# Shaping a minibinder for Riesia primosomal replication protein N

A phenylalanine on a β-strand marks this site on primosomal replication protein N from Riesia, with a lysine-rich helix and a histidine-bearing loop nearby. The starting design, a 94-residue minibinder, met this surface with its first and fourth helices. All structures and binding changes here were computed from predicted interfaces, and none was measured.

Target sequence: MNFNKLVLSGIVHKFIFSKTSPSEIPHYYFLLRHFSKQEEAMLQRNVWCNIMIIASGKKFKRKIEKIHIGSKIIVYGFLNSNYNHNGLQNLVLHAKLIKLINFSGENKSDSSRSS

Starting binder: DEERIDIVSPEFYLALNIIVSPLVDANESGAPFSEARRRLRRFLRRVRPPRGSRKSRRLLRALREFARQFLKRPPTFEAARRFLSRFLEIRRSN

Computed backbone of the complex, before any changes:
């Protein structure tokens, strides 16, 4: 059995566009910026990447309406690649699920919870 | 002349995020601010002035404050985040 599962957290860096295919399926395109520190070969490594996220389907409409530039999210999905005009591989993360991470006090009455 | 978008709609908020992104790019990378500014100006003409709704007036005020500052100079990532976060809070309020 073949896997293709990726879980990546990050900050929405920008929104690129949205479109609706001829079958009336919406597609939302945005850039996720990830930064973390990982242990590799007993050494700390700063890891960062920018990856295009495609969220396809009506199920994402309400979630997309709640996120903005700077939102912290977790994306669960699968990785795909295509080649741009220059022949360079362009990796895209196709979202199956998007979760909001809210540390900025979305609920200010729960500021004690954020401590 | 283009289709007007209701400022309270989710479609407006998505379009706003899309329009703000190139402004932040101009700040972060030195990309041409004039193009991003022109797109913001064109987008602002599509907003119909609200009547009667306090939510719509609050949203329009927030948008006007953003435009007053950032038609002149590109916003930082943090400034854009704060504006969009506040816009969403107003839109979701009762």

Each design was built on and compared with the parent sequence, the best found up to that point. All mutations were in the binder.

## 1. P10L+Y13H+L71R+L88M

Binder Pro10, Tyr13 and Leu88 rested on target Glu65, His68 and Lys66, respectively, while Leu71, in a loop, made no lasting contact. Once these mutations were introduced, the binder was predicted to bind more tightly, and this became the parent sequence.

Binder His13 hydrogen-bonded to the backbone of target Ile64 and Ile67. Leu10 added target Lys61, Met88 added His68, and Arg71 stayed clear, while binder Glu11 lost its salt bridge to Lys61. The new hydrogen bonds may have helped, but no mutation could be credited alone.

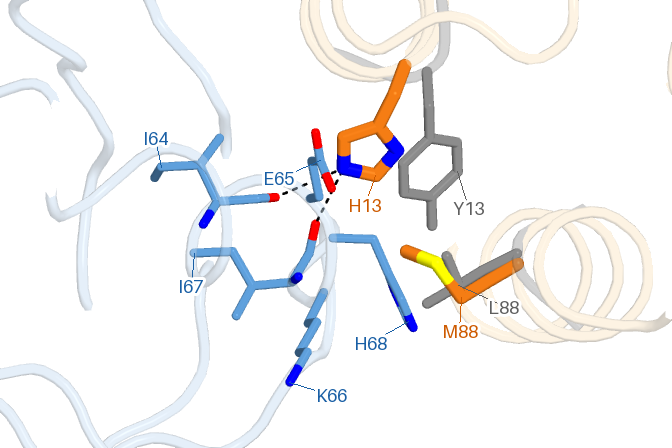
Y13H+L88M beside target Ile64, Glu65, Lys66, Ile67 and His68, with old side chains gray, new ones orange and target residues blue. Here and below, any dashes link polar atoms that lie close in one sampled model; the description keeps to bonds found in a majority of the models.

## 2. I18M+D25Q+R82S+R91N

Binder Ile18 lay against target Phe15 and Phe17, and Asp25 formed a salt bridge with Lys14. Arg91 grazed target Glu65, and Arg82 had no regular partner. This variant's predicted grip was looser than before.

Met18 added target Ile16, but neutral Gln25 only brushed Lys14, and Ser82 and Asn91 made no stable contact. Losing the salt bridge was one plausible cost.

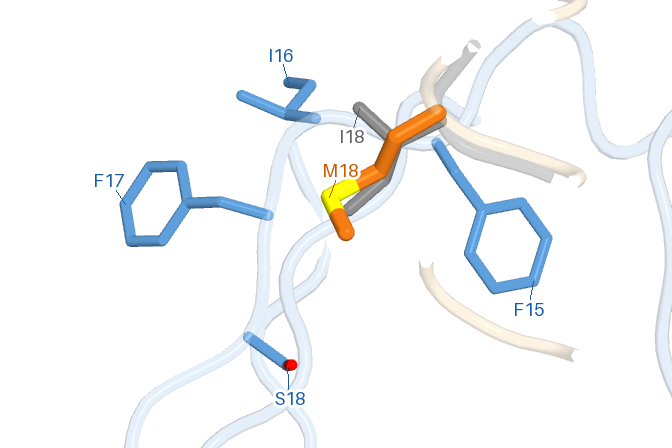
I18M beside target Phe15, Ile16, Phe17 and Ser18.

## 3. L10A+I18T+D25E+E28V

Binder Leu10 touched target Lys61 and Glu65, Ile18 covered Phe15 and Phe17, Asp25 paired with Lys14, and Glu28 hydrogen-bonded to target His13. With these mutations, computed affinity fell far below the parent's.

Glu25 kept the salt bridge, but Ala10 lost target Lys61, Thr18 hardly reached the strand, and Val28 could not make the hydrogen bond. These losses probably added up.

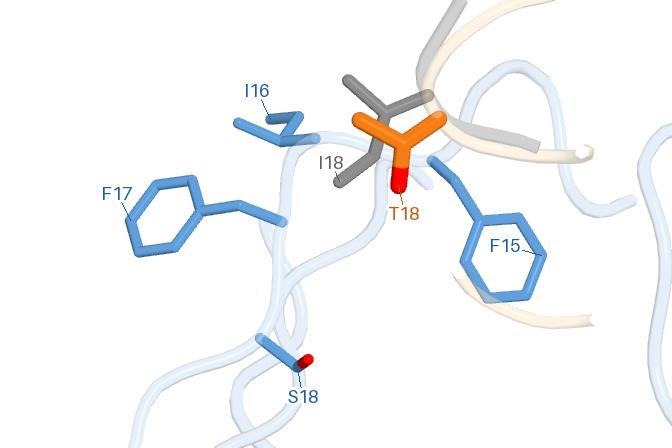
I18T beside target Phe15, Ile16, Phe17 and Ser18.

## 4. L10M+L14D+F77L+E78V

Binder Leu10 touched target Lys61 and Glu65, and Leu14 met Tyr28 and Ile64. Phe77 covered target Ile11, His13, Ile69 and Gly70, while Glu78 had no lasting partner. Once mutated, the binder was predicted to be much weaker.

No reliable binding arrangement emerged. Putting a charge in a hydrophobic patch and removing a broad aromatic contact were both plausible causes.

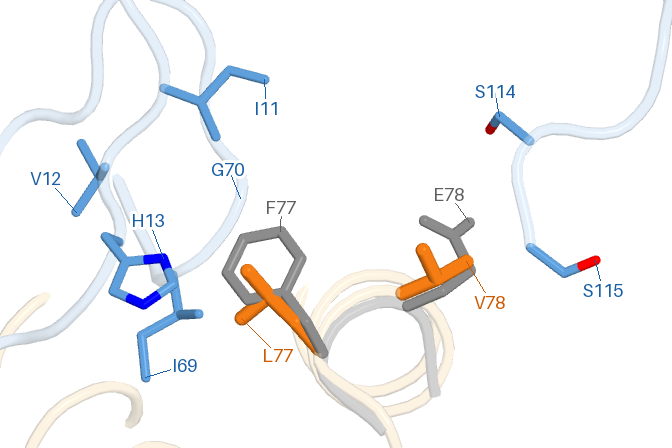
F77L+E78V, laid onto the parent's pose, near target Ile11, His13, Ile69 and Gly70.

## 5. L14V

Binder Leu14, on the first helix, sat against target Tyr28 and Ile64. The L14V variant's modelled grip was tighter than before, and it became the parent sequence.

Val14 kept only the Tyr28 contact, but binder Ile18 reached target Ile16, and binder Arg91 formed a salt bridge with Glu65. A shorter hydrophobic side chain may have let the helices settle more closely.

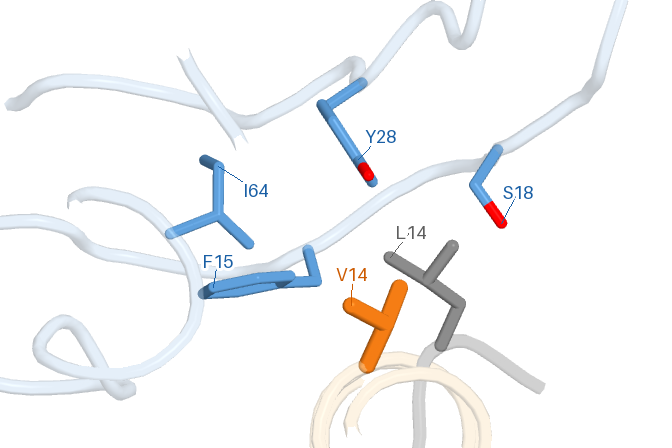
L14V beside target Phe15, Ser18, Tyr28 and Ile64.

## 6. M88L

Binder Met88, on the fourth helix, lay along target Lys66, Ile67 and His68. With leucine restored, predicted affinity roughly matched the parent's, and the parent was kept.

Leu88 touched only Lys66, so methionine's extra reach apparently added little.

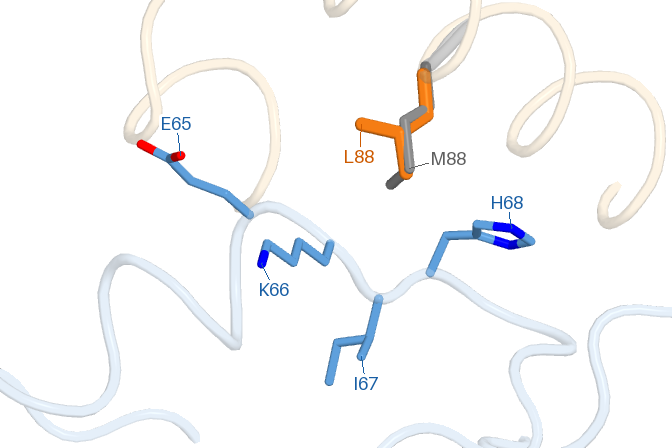
M88L beside target Glu65, Lys66, Ile67 and His68.

## 7. N17H

Binder Asn17 nestled against target Phe15 and His68 and hydrogen-bonded to the backbone of Ile69. Once N17H was introduced, the binder was expected to bind more weakly.

His17 touched the same residues without the hydrogen bond. Binder Val20 also lost target Ile69, and Leu84 lost His68, suggesting that the ring fitted less well than the compact amide.

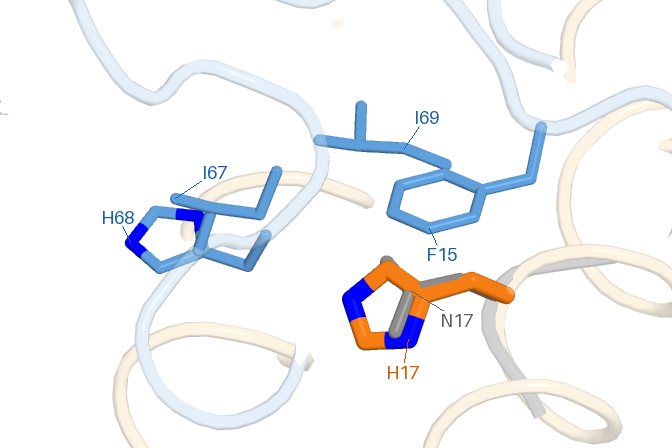
N17H beside target Phe15, Ile67, His68 and Ile69.

## 8. L10V

Binder Leu10 now leaned on Lys61, Ile64 and Glu65 of the target's helix. The L10V variant's predicted grip was no tighter or looser than before, so the parent stayed.

Val10 retained only Glu65, but binder Val14 picked up Ile64, perhaps compensating.

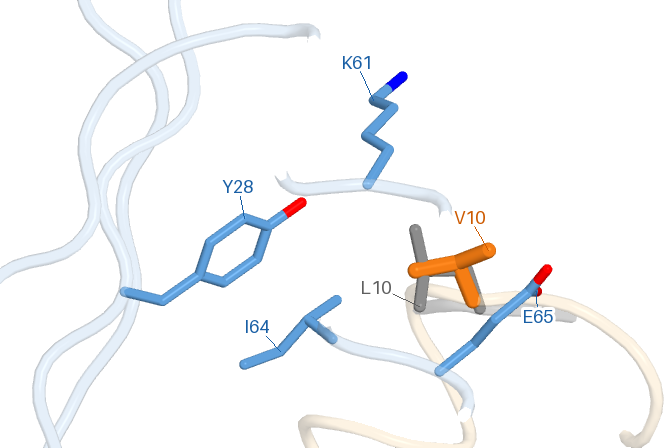
L10V beside target Tyr28, Lys61, Ile64 and Glu65.

## 9. N17D

The parent's Asn17 joined contacts with target Phe15 and His68 to a hydrogen bond with the Ile69 backbone. With N17D, computed affinity decreased sharply.

Asp17 preserved those interactions, although binder His13 and Arg91 both lost target Glu65. Aspartate resembles asparagine in shape, so the likely cost was stripping water from a charge in an enclosed spot.

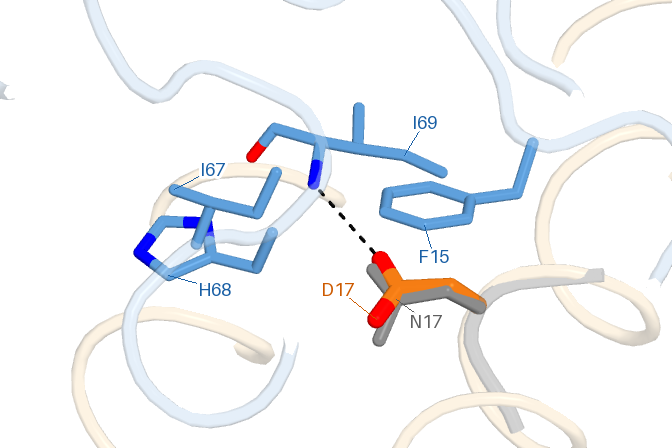
N17D beside target Phe15, Ile67, His68 and Ile69.

## 10. V14F

Binder Val14 rested on target Tyr28. Once V14F was introduced, the binder became much weaker in the prediction.

Phe14 touched target Phe15, Phe17, Ser18, Tyr28 and Ile64, but the wider contact probably reflected crowding. Predicted binding here declined with size, from valine through leucine to phenylalanine.

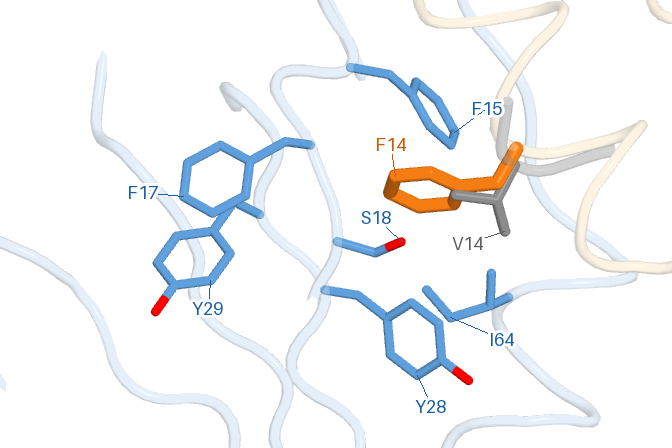
V14F beside target Phe15, Phe17, Ser18, Tyr28 and Ile64.

## 11. H13V

Binder His13 hydrogen-bonded to the backbone of target Ile64 and Ile67 and lay against Glu65. The H13V variant's modelled grip was looser than before.

Val13 merely skimmed Glu65, and binder Met88 lost target Lys66 and Ile67. Valine's side chain cannot hydrogen-bond, which likely left the backbone at the end of the target's helix without its partner.

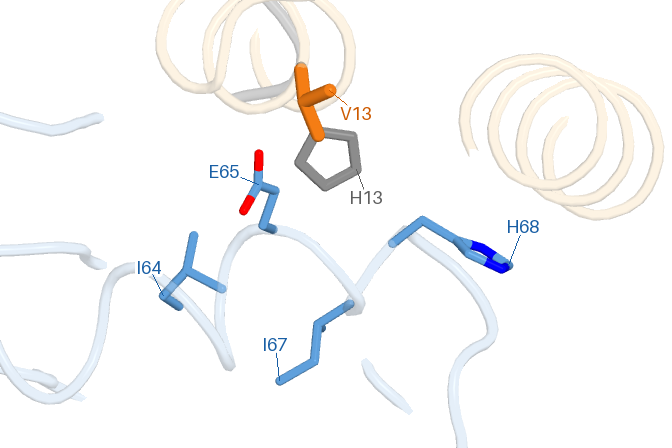
H13V beside target Ile64, Glu65, Ile67 and His68.

## 12. R81A

Binder Arg81, on the fourth helix, touched target Gly70. With R81A, predicted affinity was about level with the parent's, and the mutation was not kept.

Ala81 only grazed target His68, Ile69 and Gly70, suggesting that the long, charged side chain had contributed little.

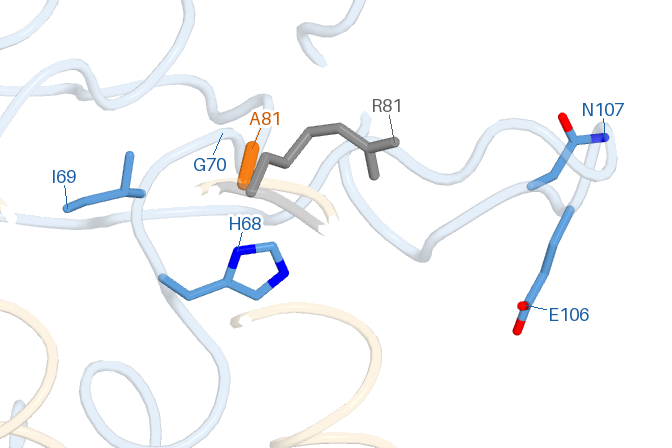
R81A near target His68, Ile69 and Gly70.

## 13. L10M

Binder Leu10 contacted target Lys61, Ile64 and Glu65. Once L10M was introduced alone, the binder was predicted to be weaker.

Met10 kept these partners and added Tyr28, so the contacts did not explain the decline. A flexible chain may have cost more to hold still than branched leucine or valine.

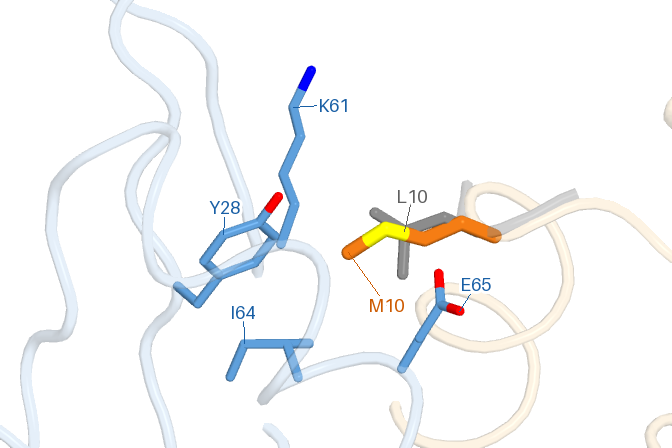
L10M beside target Tyr28, Lys61, Ile64 and Glu65.

## 14. N17F+D25K+M88H+E89N

Binder Asn17 bonded to the target's Ile69 backbone, and Asp25 paired with Lys14. Met88 spanned target Lys66 to His68, and Glu89 brushed Lys108. This variant's computed grip was far looser than before.

The model could not place the binder with confidence. Phe17 could not supply asparagine's hydrogen bond, and Lys25 would have faced the like charge of target Lys14, though neither effect was isolated.

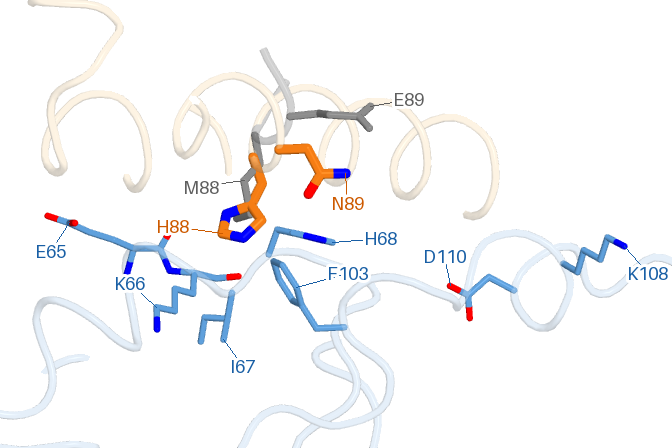
M88H+E89N near target Lys66, Ile67, His68 and Lys108.

## 15. N17D+D25A+R91K+R92S

Binder Asn17 held the target's Ile69 backbone, while Asp25 and Arg91 formed salt bridges with Lys14 and Glu65. Arg92 skimmed target Ser111 and Ser114. With these mutations, predicted affinity decreased steeply.

The complex had no dependable geometry. N17D alone had caused a large predicted loss, and removing the charge at position 25 may have compounded it.

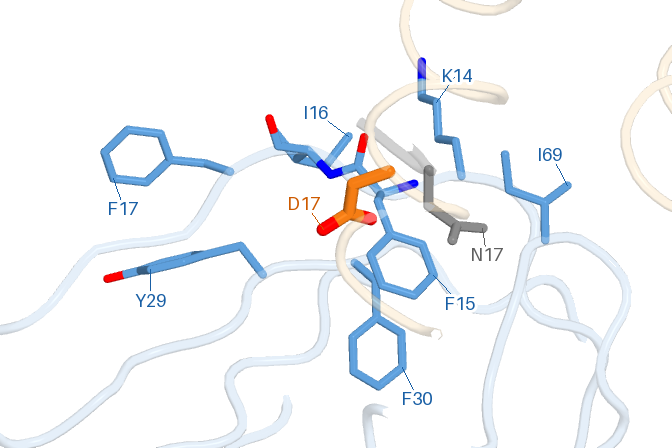
N17D, laid onto the parent's pose, near target Lys14, Phe15 and Ile69.

## 16. E89Q

Binder Glu89 lightly touched Lys108 in the target's tail. Once E89Q was introduced, the binder was predicted to be neither tighter nor weaker, and the parent remained.

Gln89 had no lasting partner, so this glancing encounter of opposite charges seemed dispensable.

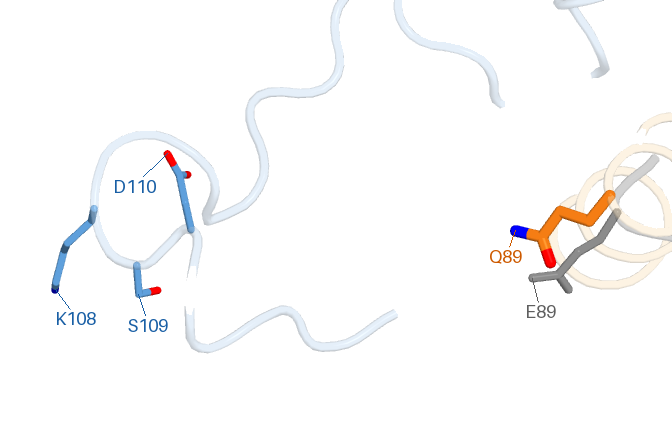
E89Q near target Lys108, Ser109 and Asp110.

## 17. S85E

Binder Ser85, on the fourth helix, just reached target His68. The S85E variant's expected grip was much as before, and it was not carried forward.

Glu85 also only grazed His68, probably leaving its charge in water at the interface's edge.

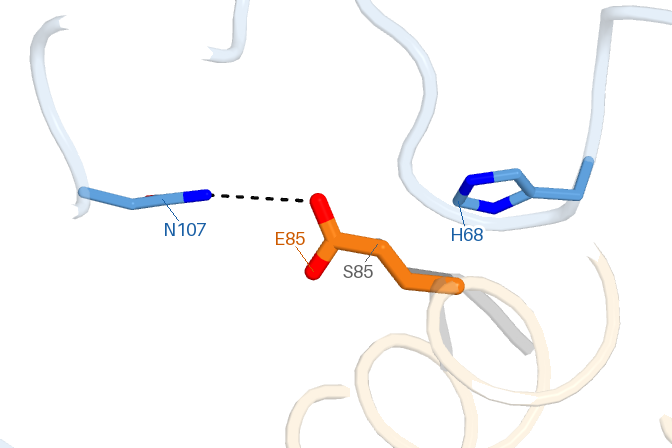
S85E near target His68 and Asn107.

## 18. S21Y

Binder Ser21 lay against target Lys14 and hydrogen-bonded to the Phe15 backbone. With S21Y, modelled affinity decreased relative to the parent.

Tyr21 hydrogen-bonded to target His13 instead and touched Lys14 and Ile69. Binder Val20, Asp25 and Glu28 lost their links to target Ile69, Lys14 and His13, respectively, so the ring apparently displaced more than it supplied.

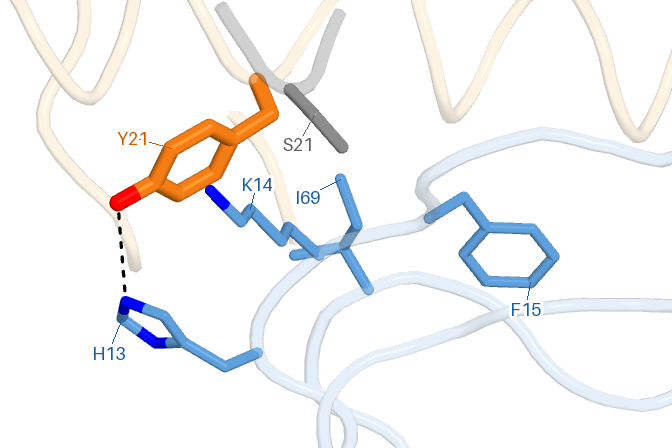
S21Y beside target His13, Lys14, Phe15 and Ile69.

## 19. H13R+S21W+R81N+R91K

Binder His13 bonded to the backbone of target Ile64 and Ile67, and Ser21 to that of Phe15. Arg81 touched target Gly70, and Arg91 paired with Glu65. Once mutated, the binder was predicted to be far weaker.

No trustworthy placement was found. Larger side chains at both of these backbone-binding positions were a likely, though unseparated, cause.

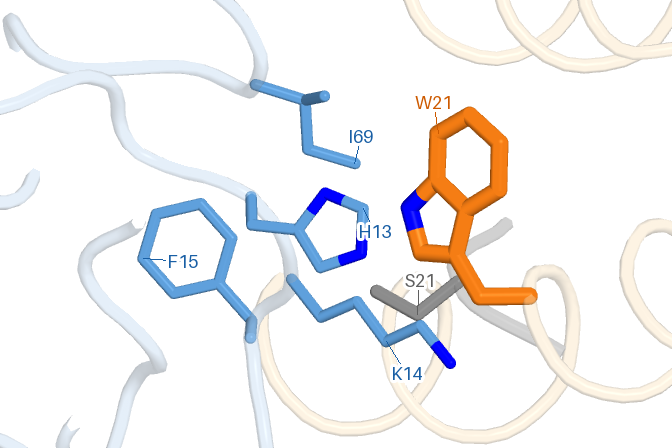
S21W beside target His13, Lys14, Phe15 and Ile69.

## What the predictions favored

Design 5 was the best overall, carrying P10L+Y13H+L14V+L71R+L88M. Its interface was confidently modelled, and its predicted binding was far better than the start's.

Final binder: DEERIDIVSLEFHVALNIIVSPLVDANESGAPFSEARRRLRRFLRRVRPPRGSRKSRRLLRALREFARQFRKRPPTFEAARRFLSRFMEIRRSN

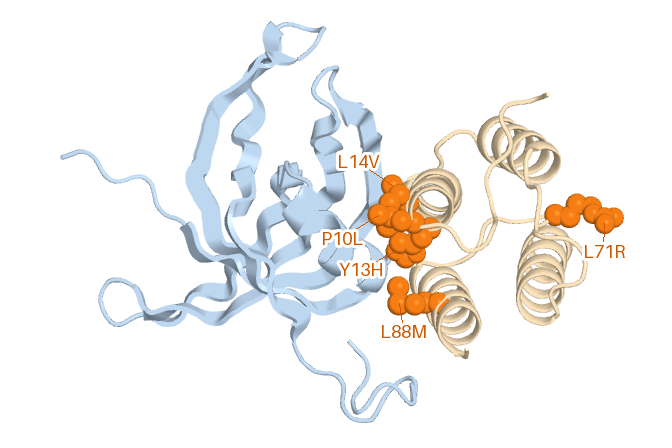
The final complex, with the target pale blue, the binder pale orange and side chains that differ from the start as orange spheres.

The predictions favored a first helix whose polar side chains reached the target's backbone: binder His13 to Ile64 and Ile67, Asn17 to Ile69, and Ser21 to Phe15. Around these they favored compact, branched hydrophobic residues, with valine at binder position 14 against target Tyr28 and leucine or valine at position 10 against the target's helix.

The best design also kept binder Ile18 on target Phe15 to Phe17 and Phe77 over Ile69 and Gly70. Binder Asp25 paired with target Lys14, Glu28 with target His13, and Arg91 with target Glu65. These positions were changed only in combinations, so their individual worth remained uncertain. Binder positions 81, 85, 88 and 89 tolerated the single substitutions tried.

The predictions disfavored aromatic bulk at binder positions 14 and 21, a negative charge or a ring at 17, valine at 13, and methionine at 10. On this surface, a close fit with backbone hydrogen bonds appeared to matter more than touching additional residues.